A leucine on a surface loop, set between a glycine and an aspartate, is the most distinctive residue of this site. It belongs to the target, a phosphotransferase system EIIB component type 2/3 domain-containing protein from the Terrabacteria group.

The target sequence is: MRKIRVLVACGGGIATSTFAAEEIAKIAKSIDVPVDIIKHPLADVQAIGKEFDVCFVTSKYSRDIGCEVVSVGGLITGLDEEGATNKIKDALGRANERVNQQS

The starting design, a 90-residue helical minibinder, is: SRRVLREFMRRAANILFNADVDELGDKMIELGEEMARKAESSGEQRSLFSDMVNRIRAAQAQGGDDMNDRILDVVIEHSRMAKAMYEAMQ

The two are predicted to dock like this:
């Protein structure tokens, strides 16, 4: 079993990205999915996305980066925290199944 | 008014979840301009929406590899400000 490699690209601001990473880590812990979380600007994700198992962004992102991309804007803005939390749980679960439960 | 802030929050959330990041700026500008018109009796609310629109337009005019990061920063900041303003009116 290995940790899930998580890319967080929620905006250029350090405080925003740190908040997002902390909340995603709490959610991962709540469902027993071990994660390594790395933060990058959105500008970087196409270059490095294939190094990760899942990427969380603030807005919908349709470009292929080599891993699943999930929007979590509701978490970051506070406008739909429950919806965003459910999306994060589902995405981490899918990533964990892809990485740890298919071998 | 509270109604304008609530409408902005609902529509901004929908845009963030459904619009592609490359369309985010234009959709938020349309929303911001509409909300500024609807906030005619509140200078504070008009300033919130107008500032958001102006900063998004400035980011689009500047362009660059980080344009979408800068637009996202503006949208996040103003969405959180609108939420705080709405809650303060309760």

All the structures and binding outcomes described here are computed, not measured.

That leucine is target L79, and the binder's first helix rests M9 and A13 against it. The binder stretch from L16 to D22 follows the target loop from S59 to R63. The fourth helix runs from target P41 and L42, past the glycine-rich loop at G11 to G13, to T77 and G78. Each edit is made on the best design so far, the template, and compared with it.

## Trial 1: D20T

D20T is strongly disfavored by the calculation. Binder D20, in the loop after the first helix, hydrogen-bonds to both the backbone and the side chain of target S62. With threonine, the binder cannot be placed reliably. A neutral, branched side chain probably cannot reproduce the carboxylate's hold on that serine.

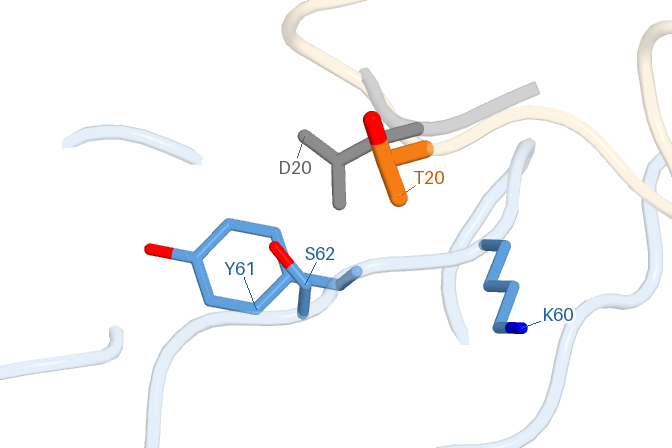
D20T beside target K60, Y61 and S62, with the old side chain in gray, the new one in orange and target residues in blue. These views use one predicted model apiece and draw its polar contacts as dashes; the text follows the consensus of the predictions, so the two can differ.

## Trial 2: L72F

L72F is expected to reduce affinity sharply. In the template, L72 on the binder's fourth helix lies against target T58. The variant has no dependable binding geometry, so crowding is only an inference, but a rigid ring may not fit where leucine does.

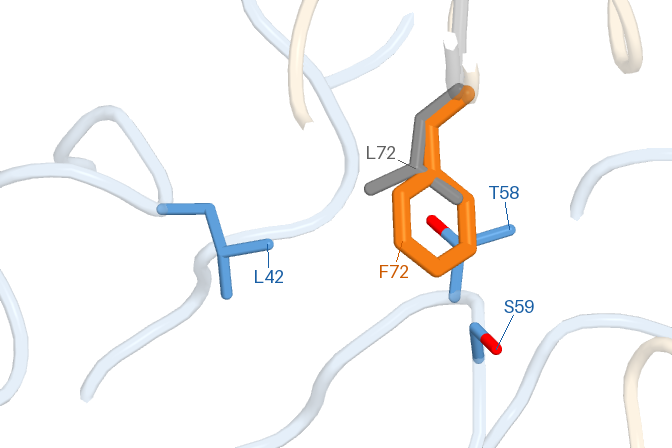
L72F, overlaid on the earlier design's pose, with target L42, T58 and S59.

## Trial 3: D20Q

The calculation heavily disfavors D20Q. The template's hydrogen bonds to target S62 give way to an uncertain pose. Glutamine can form hydrogen bonds, but it is longer than aspartate and uncharged, which suggests that polarity alone is not enough here.

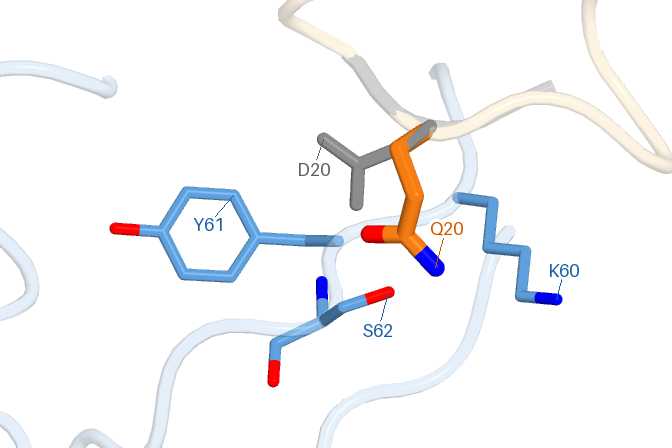
D20Q, superimposed on the earlier design's pose, with target K60, Y61 and S62.

## Trial 4: R80S

R80S is expected to reduce affinity. From the fourth helix, binder R80 reaches across to hydrogen-bond with the backbone of target I76. Serine is presumably too short to span that gap, although the modelled complex is too uncertain to show what it does instead.

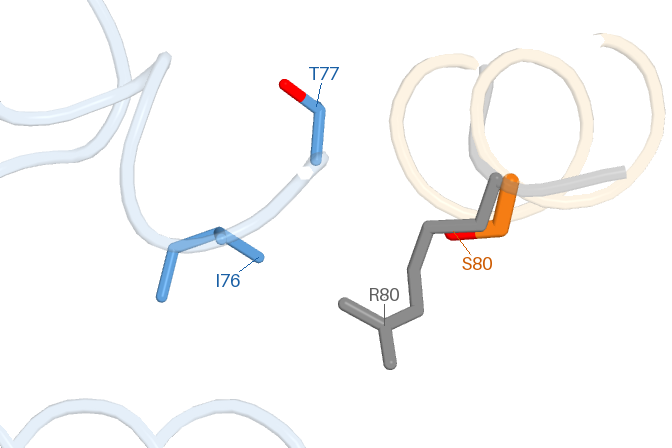
R80S with target I76 and T77.

## Trial 5: D20L

D20L is disfavored by the calculation. Leucine resembles aspartate in shape, but its side chain cannot hydrogen-bond to target S62, and no trustworthy pose emerges. Together with threonine and glutamine, it points to a preference for a short carboxylate. The starting design remains the template.

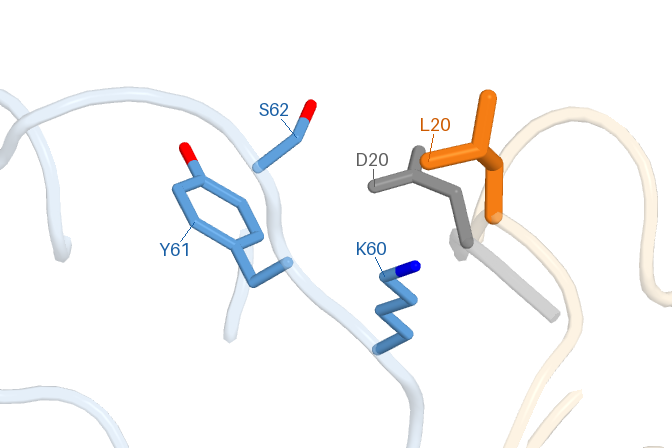
D20L with target K60, Y61 and S62.

## Trial 6: F17E

F17E is strongly favored by the calculation and enters the template. On the binder's first helix, phenylalanine merely leans against target K87, whereas glutamate forms a salt bridge with it. Binder K83 also gains a hydrogen bond to the backbone of target G78. The likely lesson is that target K87 is better met by an opposite charge than by a hydrophobic ring.

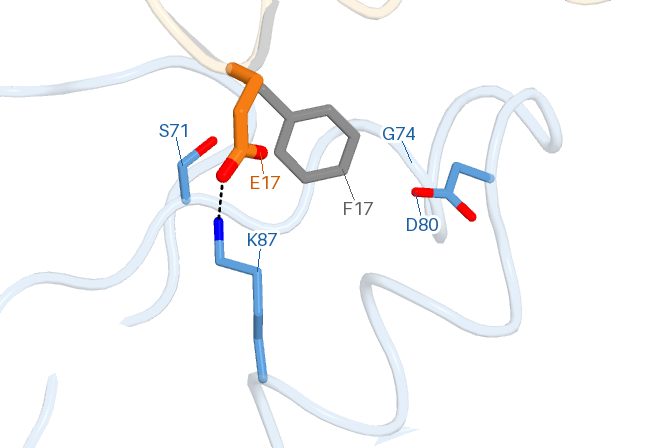
F17E among target S71, G74, D80 and K87.

## Trial 7: R80V

With R80V, affinity is expected to fall steeply. In this template the arginine bonds to the backbone of target I76 and lies along T77, while valine keeps no lasting contact. Elsewhere on the helix, binder L72, D73 and S79 lose their packing against target T58, G11 and T77, respectively. A long side chain here seems to help seat the whole helix.

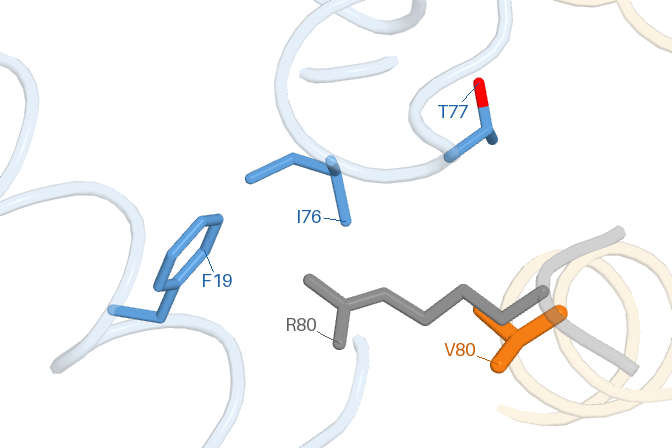
R80V with target F19, I76 and T77.

## Trial 8: R11E

R11E leaves predicted affinity about where it was and is not kept. Neither arginine nor glutamate at this first-helix position engages the target consistently, which probably explains why even a charge reversal matters so little.

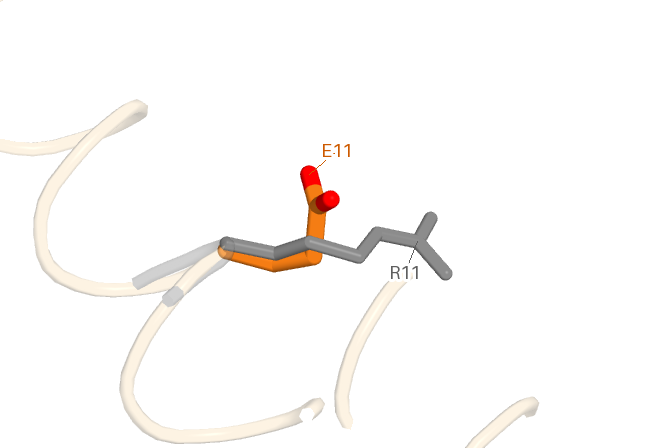
R11E, with no target residue near enough to be drawn.

## Trial 9: A19V

A19V is expected to enhance affinity and is carried forward. This binder loop residue hydrogen-bonds to target S59 through its backbone both before and after the edit, so the contacts do not explain the gain. Branched valine may steady the loop in a suitable conformation, but that is conjecture.

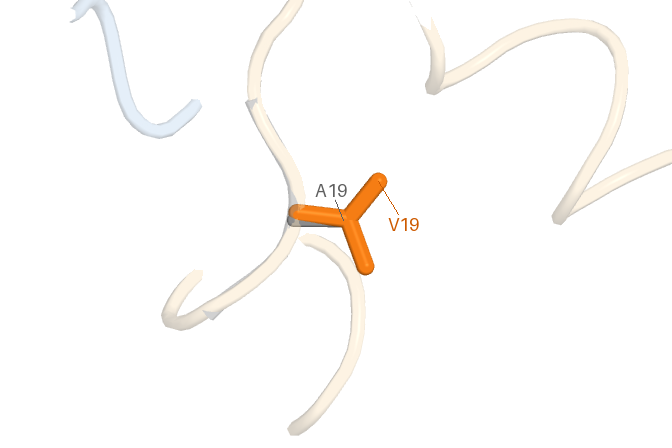
A19V, with no target residue within drawing range.

## Trial 10: N18Q

The calculation is essentially indifferent to N18Q, and the template keeps asparagine. At the end of the binder's first helix, N18 only grazes target K60, while Q18 hydrogen-bonds to it by way of the backbone. An added bond in a model need not bring a predicted advantage.

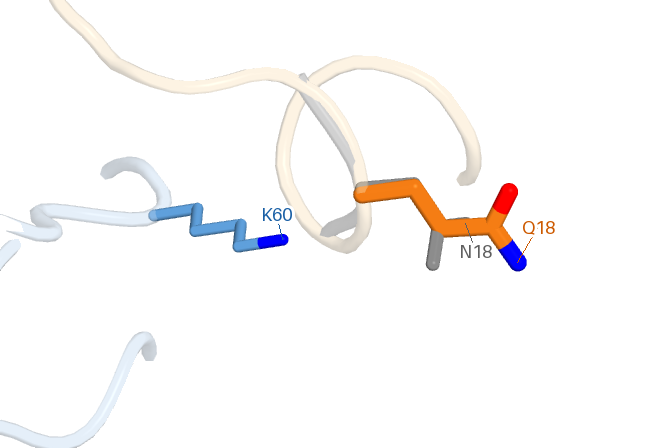
N18Q beside target K60.

## Trial 11: D65S

D65S makes no appreciable difference to expected affinity and is set aside. In the loop before the binder's fourth helix, aspartate and serine alike just brush target A43. So marginal a contact apparently makes little use of the charge.

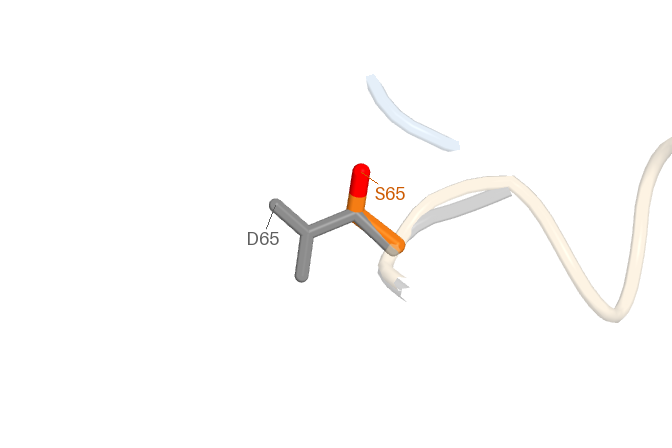
D65S, with no target residue close enough to appear.

## Trial 12: D69N

D69N is expected to reduce affinity greatly. Binder D69, on the fourth helix, nestles against target G11, P41 and L42 and hydrogen-bonds to the backbone of L42 and A43. Asparagine retains only the G11 contact. Binder L72 also parts from target G11, binder I76 parts from target T16, and binder D73 loses its bond to the backbone of target G13.

Target L42 and A43 begin a helix, where exposed backbone NH groups typically welcome a negative charge. D69 probably caps that helix, a job for which a neutral amide of similar size is less suited.

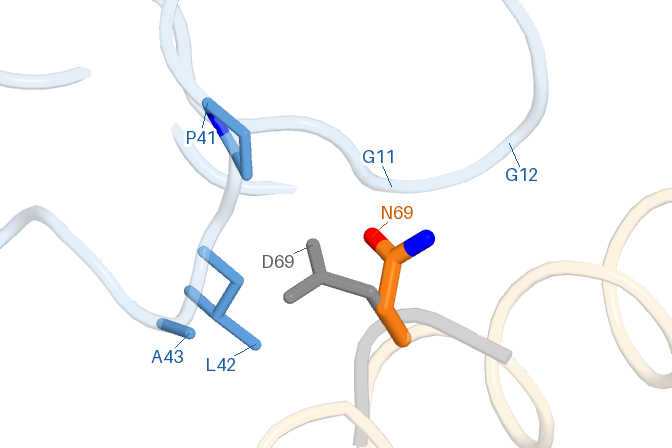
D69N with target G11, G12, P41, L42 and A43.

## Trial 13: A13L

The calculation favors A13L, which joins F17E and A19V in the template. Alanine on the binder's first helix touches only target L79, whereas leucine extends to D80 as well. Fuller coverage of this loop by a larger aliphatic side chain is a plausible source of the gain.

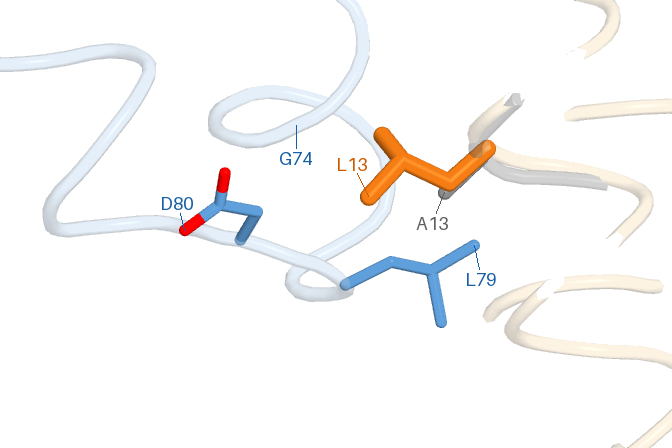
A13L with target G74, L79 and D80.

## Trial 14: D22Y

D22Y is neither favored nor disfavored, so aspartate stays. On the binder's second helix, D22 forms a salt bridge with target R63. Tyrosine instead hydrogen-bonds to R63 and lies against both it and target Y61. The new packing and bond appear to make up for the lost charge pair.

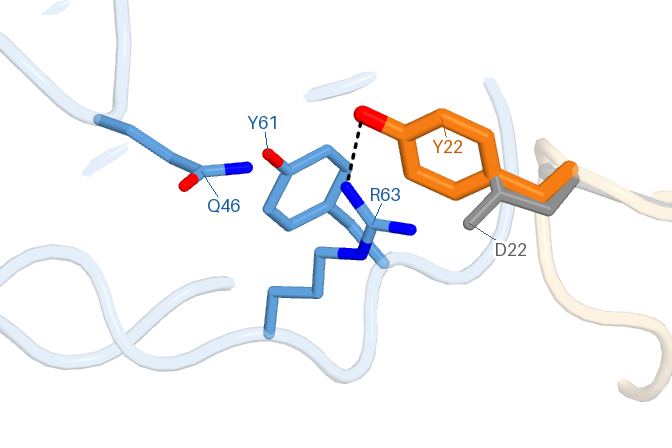
D22Y with target Q46, Y61 and R63.

## Trial 15: R80K

Predicted affinity is much the same with R80K, and the template retains arginine. Lysine gives up the hydrogen bond to the backbone of target I76 but still rests on T77. Set beside serine and valine, this suggests that length, perhaps with positive charge, matters more than that particular bond.

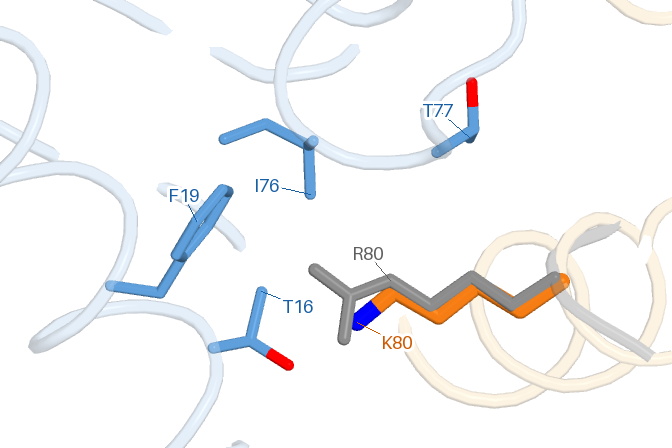
R80K with target T16, F19, I76 and T77.

## Trial 16: L13Y

L13Y is disfavored by the calculation, so leucine stays. Tyrosine preserves the packing against target L79 and D80, reaches G74 and hydrogen-bonds to D80, yet binder K83 loses its bond to the backbone of target G78. The bulkier ring may disturb the fit around this loop by more than its added contacts repay.

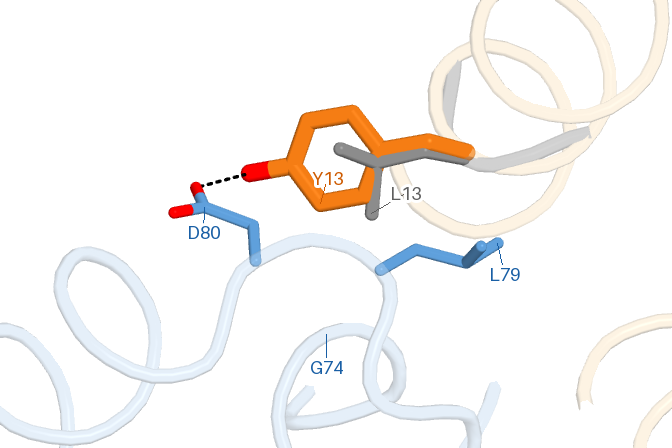
L13Y with target G74, L79 and D80.

## What the target wants

The best design of the series carries A13L, F17E and A19V. The calculation strongly favors it over the start, and its interface is predicted with confidence.

Its sequence is: SRRVLREFMRRALNILENVDVDELGDKMIELGEEMARKAESSGEQRSLFSDMVNRIRAAQAQGGDDMNDRILDVVIEHSRMAKAMYEAMQ

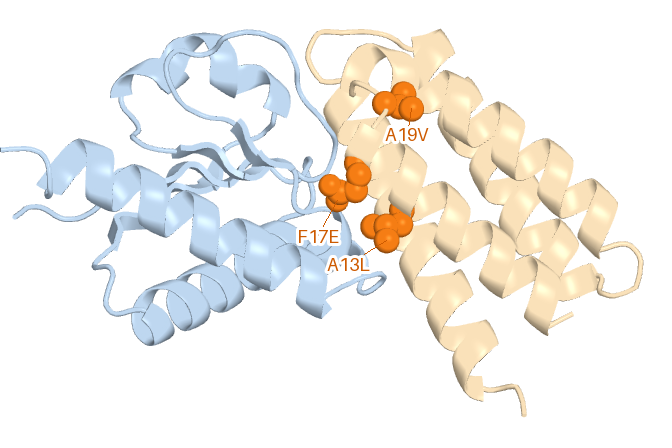
The whole final complex, with the target in pale blue, the binder in pale orange and the side chains that differ from the start as orange spheres.

The predictions favor well-placed carboxylates on the binder: D20 against target S62, D69 against the backbone of target L42 and A43, and E17 paired with target K87 and, in the final model, hydrogen-bonded to S71. They also favor moderately sized aliphatic residues, with leucine at binder position 13 over target L79, leucine at 72 against target T58, and valine at 19. Binder position 80 suits a long, basic side chain, either arginine or lysine.

Binder M9, L16, V21, D73, I76, S79 and K83 complete the modelled interface, though their preferences are untested, and positions 11, 18, 22 and 65 tolerate the substitutions tried. The predictions argue against replacing the aspartate at binder position 20 or 69, putting a short side chain at 80, or using the aromatic residues seen at 13, 17 and 72.